A valine on a β-strand lies at the heart of this site, with a short loop just beyond it and a helix alongside. The target is ketohydroxyglutarate aldolase from Actinomycetes, possibly a single domain of it, and the binder is a 125-residue nanobody. Each effect described rests on rating a modelled interface, so structures and outcomes alike are computed, not measured.

Target sequence: MTSPGERPVGWIVTVDEERTARLDEVVAELQAAGLRVNRVLTSLGMVHGRATEEQLEALRSVDGVVSVDREQEHRISPPDAEVQ

Starting nanobody: DVQLVESGGGSVQAGGSLRLSCAASGKIYDGDMVGWFRQAPGKEREGVAAGNLEYGVTYYADSVKGRFTVSLDNAENTVYLQMNSLKPEDTALYYCAAATYPIDSLGYLRLYQYWGQGTQVTVSS

Residues are numbered sequentially along each chain, not by an antibody scheme. The valine is the target's Val40, and the nanobody reaches it with CDR3. The binder's Pro102 and Asp104 hydrogen-bond to it, main chain to main chain, while the binder's Tyr101 and Leu111 rest against both this valine and the target's helix. Each variant is made from the best design so far and compared with it.

The first change is Pro102→Tyr. Besides its backbone bond to Val40, the proline lies against the target's Arg39. The variant scores far below the starting design, and no reliable binding arrangement is predicted. A large aromatic ring may be hard to accommodate where the chains run so close together.

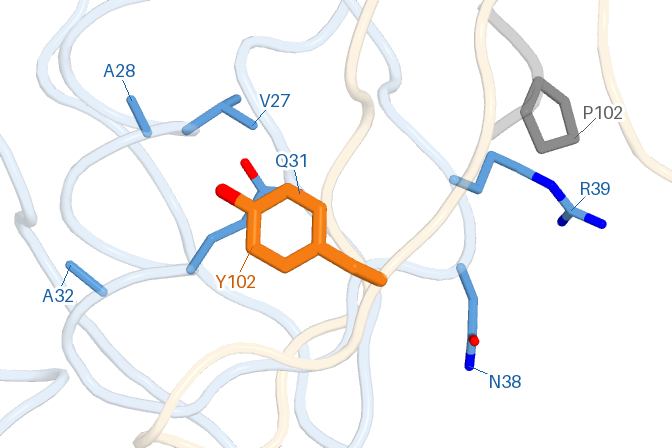
Pro102→Tyr laid onto the earlier pose near target Asn38 and Arg39, with the old side chain gray, the new one orange and target residues blue. Here and below, any dashes link polar atoms that lie close in one sampled model; the text goes by what most predictions agree on, which may be fewer bonds.

The next variant combines Asp104→Tyr with Arg110→Leu. The aspartate touches the target's Leu41 and hydrogen-bonds to both the backbone and side chains of its Thr42 and Ser43. The arginine bonds to the backbone of the target's Ala21 and touches Asp24, but sits near the like charge of Arg22. The pair is predicted to destabilize the complex greatly, leaving its geometry uncertain. Both changes remove polar contacts, and either could be responsible.

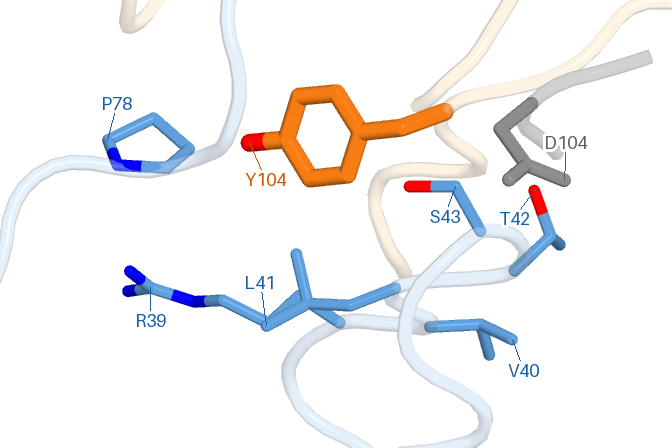
Asp104→Tyr beside the target's Arg39 to Ser43.

Ser105→Arg and Arg110→Tyr follow together. The serine hydrogen-bonds to the target's Thr42, and the arginine lies at the start of the target's helix, by Ala21, Arg22 and Asp24. This variant ranks lower. Arg105 only grazes the target's Thr42 and Ser43, Tyr110 leans on its Arg22, and the binder's Tyr108 loses contact with the target's Leu23. Relieving the charge repulsion apparently does not make up for the lost hydrogen bonds and packing.

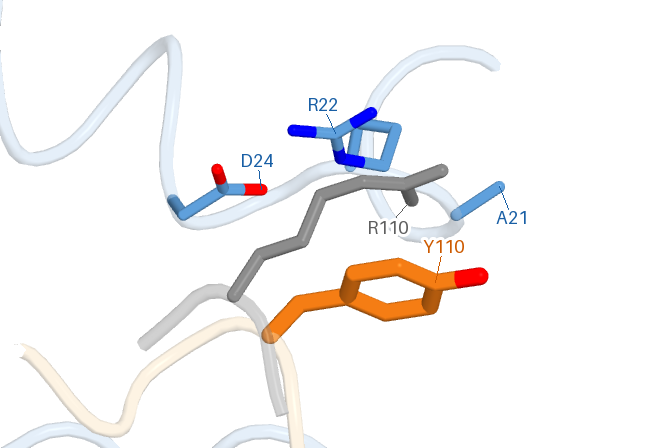
Arg110→Tyr with the target's Ala21, Arg22 and Asp24.

Asp104→Tyr is then paired with Leu111→Asn. The aspartate holds the target's Thr42 and Ser43, while the leucine covers its Leu23, Asp24, Val27 and Val40. The result scores far below the starting design, with no dependable placement on the target. A polar amide probably suits this largely hydrophobic patch poorly, but its effect cannot be separated from the loss of the aspartate.

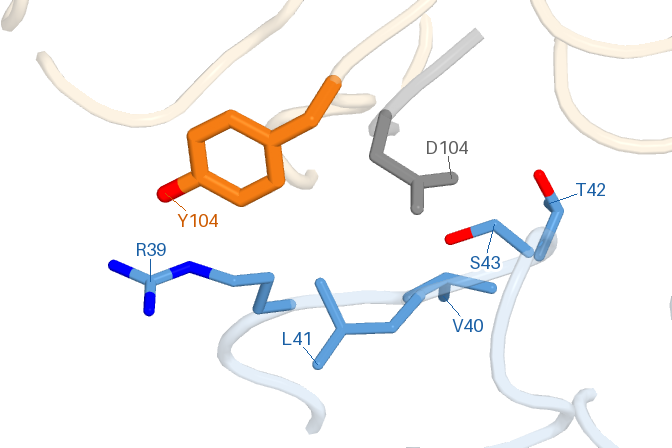
Asp104→Tyr laid onto the earlier pose, next to the target's Arg39 to Ser43.

Asn52→Ser alters CDR2, at a residue with no consistent contact with the target. The change is predicted to stabilize the complex, and this variant becomes the best design so far. The serine makes no lasting contact either, so the contacts do not explain the gain. An indirect effect on the binder's loops is possible.

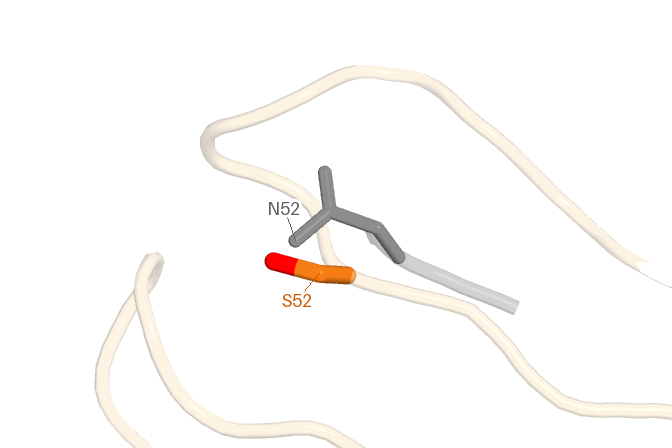
Asn52→Ser, with no target residue near enough to be drawn.

With Ser52 carried forward, Pro102→Tyr is tried again. In this design the proline's only steady contact is its backbone bond to the target's Val40. The variant ranks far lower and again has no well-defined position on the target. Tyrosine could make the same backbone bond in principle, which suggests that the difficulty lies in its side chain or in the shape it gives the loop.

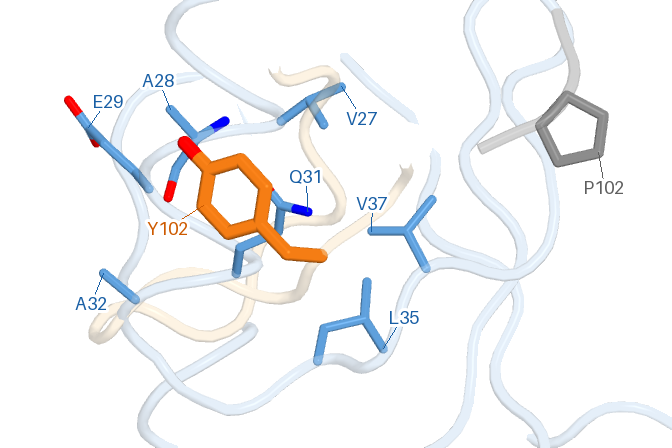
Pro102→Tyr laid onto the earlier pose, near the target's Val27, Gln31 and Val37.

Another variant joins Glu54→Leu to Pro102→Tyr. The glutamate, in CDR2, has no regular partner on the target, and the proline bonds to the target's Val40. The pair scores far below the best design so far, and the complex cannot be modelled with confidence. Tyr102 alone is enough to give this result, so little is learned about Leu54.

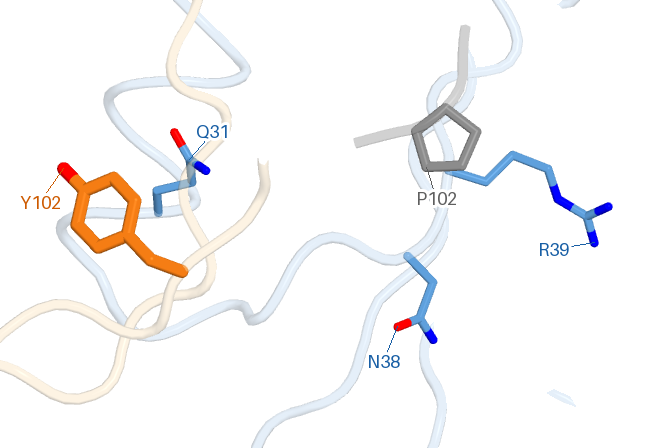
Pro102→Tyr laid onto the earlier pose, with the target's Gln31, Asn38 and Arg39.

Tyr29→Ser in CDR1 is next combined with Pro102→Tyr. Tyr29 makes no persistent contact with the target, whereas the proline sits on the target's strand at Val40. A large destabilization is predicted, and the binding geometry is again unresolved. Removing an aromatic ring from another loop does not appear to offset the one added at position 102.

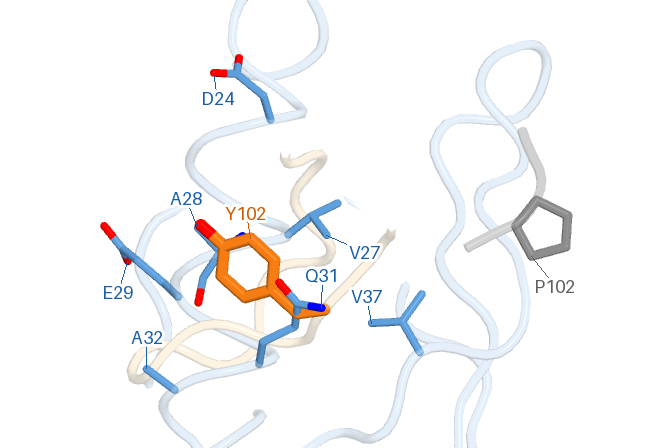
Pro102→Tyr laid onto the earlier pose, near the target's Asp24, Val27, Gln31 and Val37.

Ser105→Met and Tyr108→Phe each remove a hydroxyl group. The serine hydrogen-bonds to the target's Thr42, and the tyrosine bonds to the backbone of its Thr20 while lying against Leu23 and Thr42. This variant ranks far lower. Met105 now touches the target's Thr42 and Ser43, and Phe108 keeps the ring's packing, but the hydrogen bonds at both positions are gone. Nonpolar contact seems a poor substitute for them, although the loss cannot be assigned to either change alone.

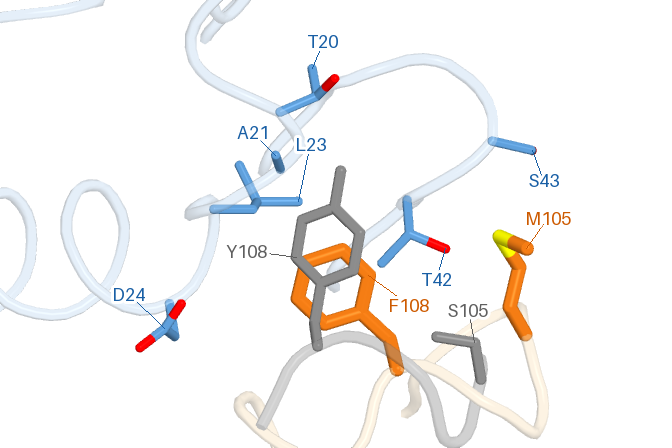
Ser105→Met and Tyr108→Phe with the target's Thr20, Leu23, Thr42 and Ser43.

Ile103→Gln and Asp104→Val alter neighbors in CDR3. The isoleucine only brushes the target's Val40 and Thr42, while the aspartate bonds to its Val40, Thr42 and Ser43. Together the changes are predicted to destabilize the complex severely, and no convincing arrangement emerges. Valine has no side-chain hydrogen-bond acceptor, making it the likelier cause, though Gln103 may contribute.

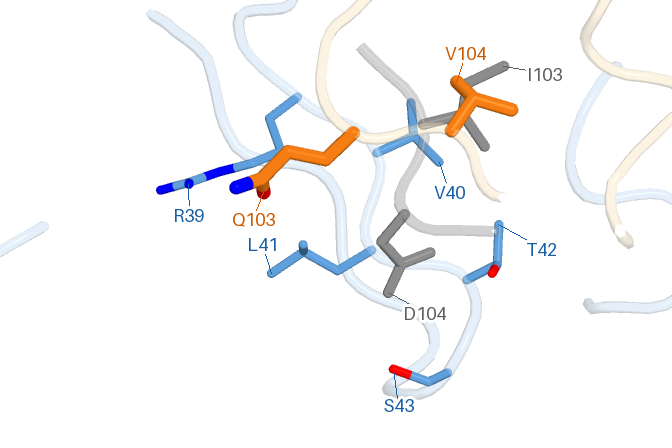
Ile103→Gln and Asp104→Val laid onto the earlier pose, along the target's Arg39 to Ser43.

Pro102→Phe comes with Tyr108→His. The proline bonds to the target's Val40, and the tyrosine contacts its Thr20, Leu23 and Thr42. The variant scores far below the best design so far, with its placement in doubt. Phenylalanine may share tyrosine's difficulty at position 102, and the shorter histidine may not reach the target's Thr20 backbone.

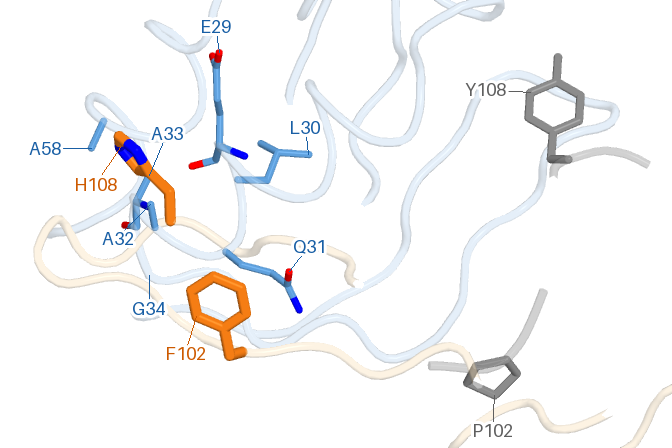
Pro102→Phe and Tyr108→His laid onto the earlier pose, with the target's Glu29 to Gly34.

Asp104→Leu is made on its own, replacing the carboxylate that bonds to the target's Thr42 and Ser43. It ranks far lower, and no trustworthy complex is predicted. Leucine is close to aspartate in shape, so this comparison points to chemistry. The backbone NH and hydroxyl groups of the target's loop probably need an acceptor, which a hydrocarbon cannot supply.

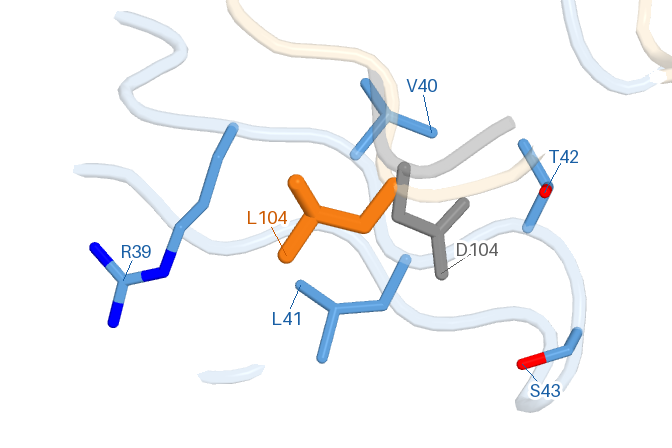
Asp104→Leu beside the target's Leu41, Thr42 and Ser43.

Tyr101→Arg and Tyr108→Glu exchange rings for charges. Tyr101 lies on the target's Val27, Val37 and Val40, and Tyr108 covers its Leu23 and Thr42 while bonding to Thr20. The predicted destabilization is large, and the nanobody finds no clear position. Placing a charge against nonpolar side chains is probably costly at either spot, but the changes are not tested separately.

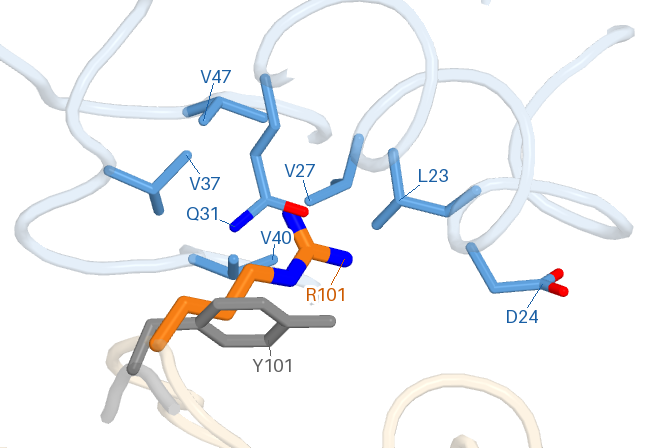
Tyr101→Arg laid onto the earlier pose, near the target's Val27, Val37 and Val40.

Tyr55→Ser is paired with Asp104→Val. This CDR2 tyrosine skims the target's Asn38 and Arg39, while the aspartate grips its Thr42 and Ser43. The variant scores far below the best design so far and yields no reliable model of the complex. The result fits the other losses of the carboxylate and leaves the role of Tyr55 open.

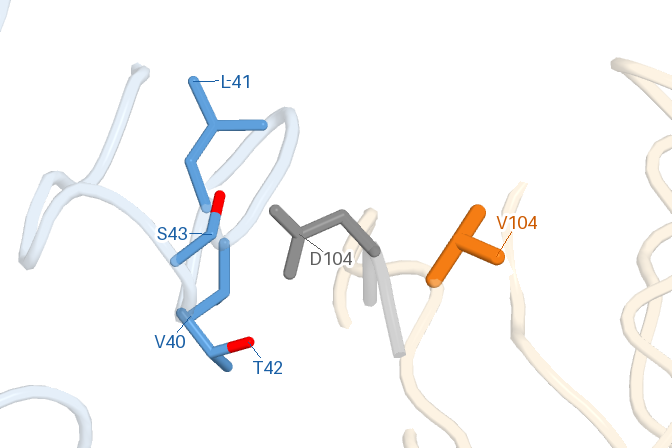
Asp104→Val laid onto the earlier pose, beside the target's Val40 to Ser43.

Leu53→Arg is combined with Pro102→Ile. The leucine, in CDR2, has no stable contact with the target, and the proline makes its backbone bond to the target's Val40. This variant ranks far higher and becomes the best design so far, carrying both changes forward with Ser52. Ile102 keeps the Val40 bond, adds a backbone bond to the target's Asn38 and rests against its Arg39. The binder's Tyr101 also gains contact with Asn38, while Ser105 loses its bond to the target's Thr42 and Arg110 its salt bridge to the target's Asp24.

Unlike proline, isoleucine has a backbone NH to donate, and its β-branched side chain favors an extended strand. Tyrosine and phenylalanine have that NH too, so the compact, branched shape probably matters as well. Arg53 makes no steady contact, but because the changes arrive together, it may share the credit.

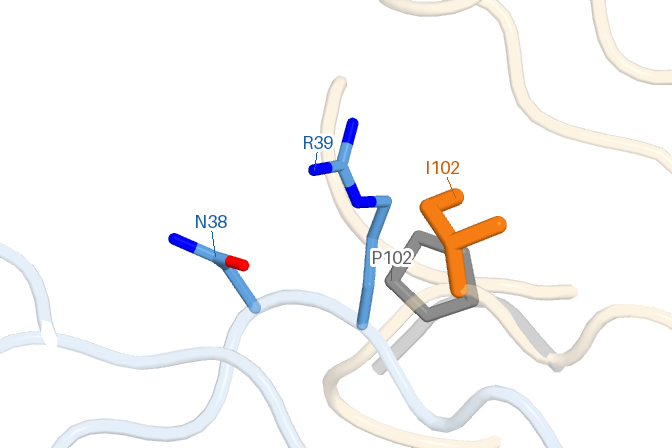
Pro102→Ile with the target's Asn38 and Arg39.

In this new background, Asp104→Trp replaces an aspartate that touches the target's Leu41 and Thr42 and bonds to its Val40, Thr42 and Ser43. The change is predicted to destabilize the complex. The tryptophan lies against the target's Arg39 and Leu41 and bonds through its own backbone to Val40 and Thr42, and the binder's Ser105 comes to touch Thr42. The carboxylate's bonds are lost, however, and the added packing apparently does not repay them. Even a large ring can fit here in this design, so the missing acceptor is a better common explanation than size for the results at position 104.

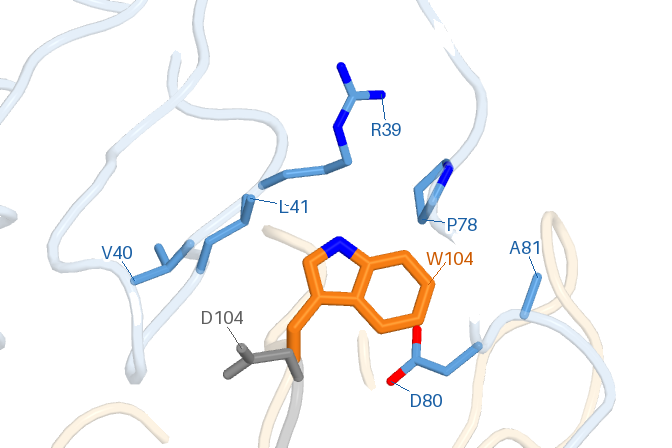
Asp104→Trp with the old binder laid onto the new pose, near the target's Arg39, Leu41 and Pro78.

The best design overall carries Asn52→Ser, Leu53→Arg and Pro102→Ile. It ranks far above the starting nanobody, and its interface is predicted with confidence.

Final nanobody: DVQLVESGGGSVQAGGSLRLSCAASGKIYDGDMVGWFRQAPGKEREGVAAGSREYGVTYYADSVKGRFTVSLDNAENTVYLQMNSLKPEDTALYYCAAATYIIDSLGYLRLYQYWGQGTQVTVSS

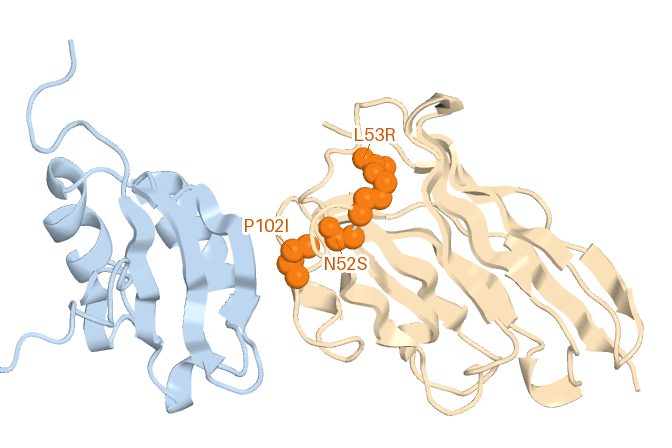
The whole final complex, with the target pale blue, the binder pale orange and the side chains that differ from the start as orange spheres.

Against this target, the predictions favor a CDR3 that pairs its backbone with the strand at Asn38 and Val40. At binder position 102 they favor isoleucine, tested only alongside Arg53, and disfavor aromatic rings. At position 104 they favor aspartate, whose carboxylate meets the target's Thr42 and Ser43, over every hydrophobic or aromatic replacement tried.

Around this core, the binder's Tyr101 and Leu111 provide nonpolar cover for the target's Val27 and Val40. The binder's Tyr108 offers a ring to the target's Leu23 and Thr42 and hydrogen-bonds to the backbone from Thr20 to Leu23. These three binder positions are changed only in pairs, so the evidence is less direct, but it argues against putting charged or small polar groups there or removing the Tyr108 hydroxyl. The bond from the binder's Ser105 and the salt bridge from its Arg110 appear dispensable, since the best design lacks them, and Ser52 is favored for reasons the contacts do not reveal. Above all, the predictions favor keeping hydrogen-bond partners for the target's exposed backbone and hydroxyl groups over trading them for extra packing.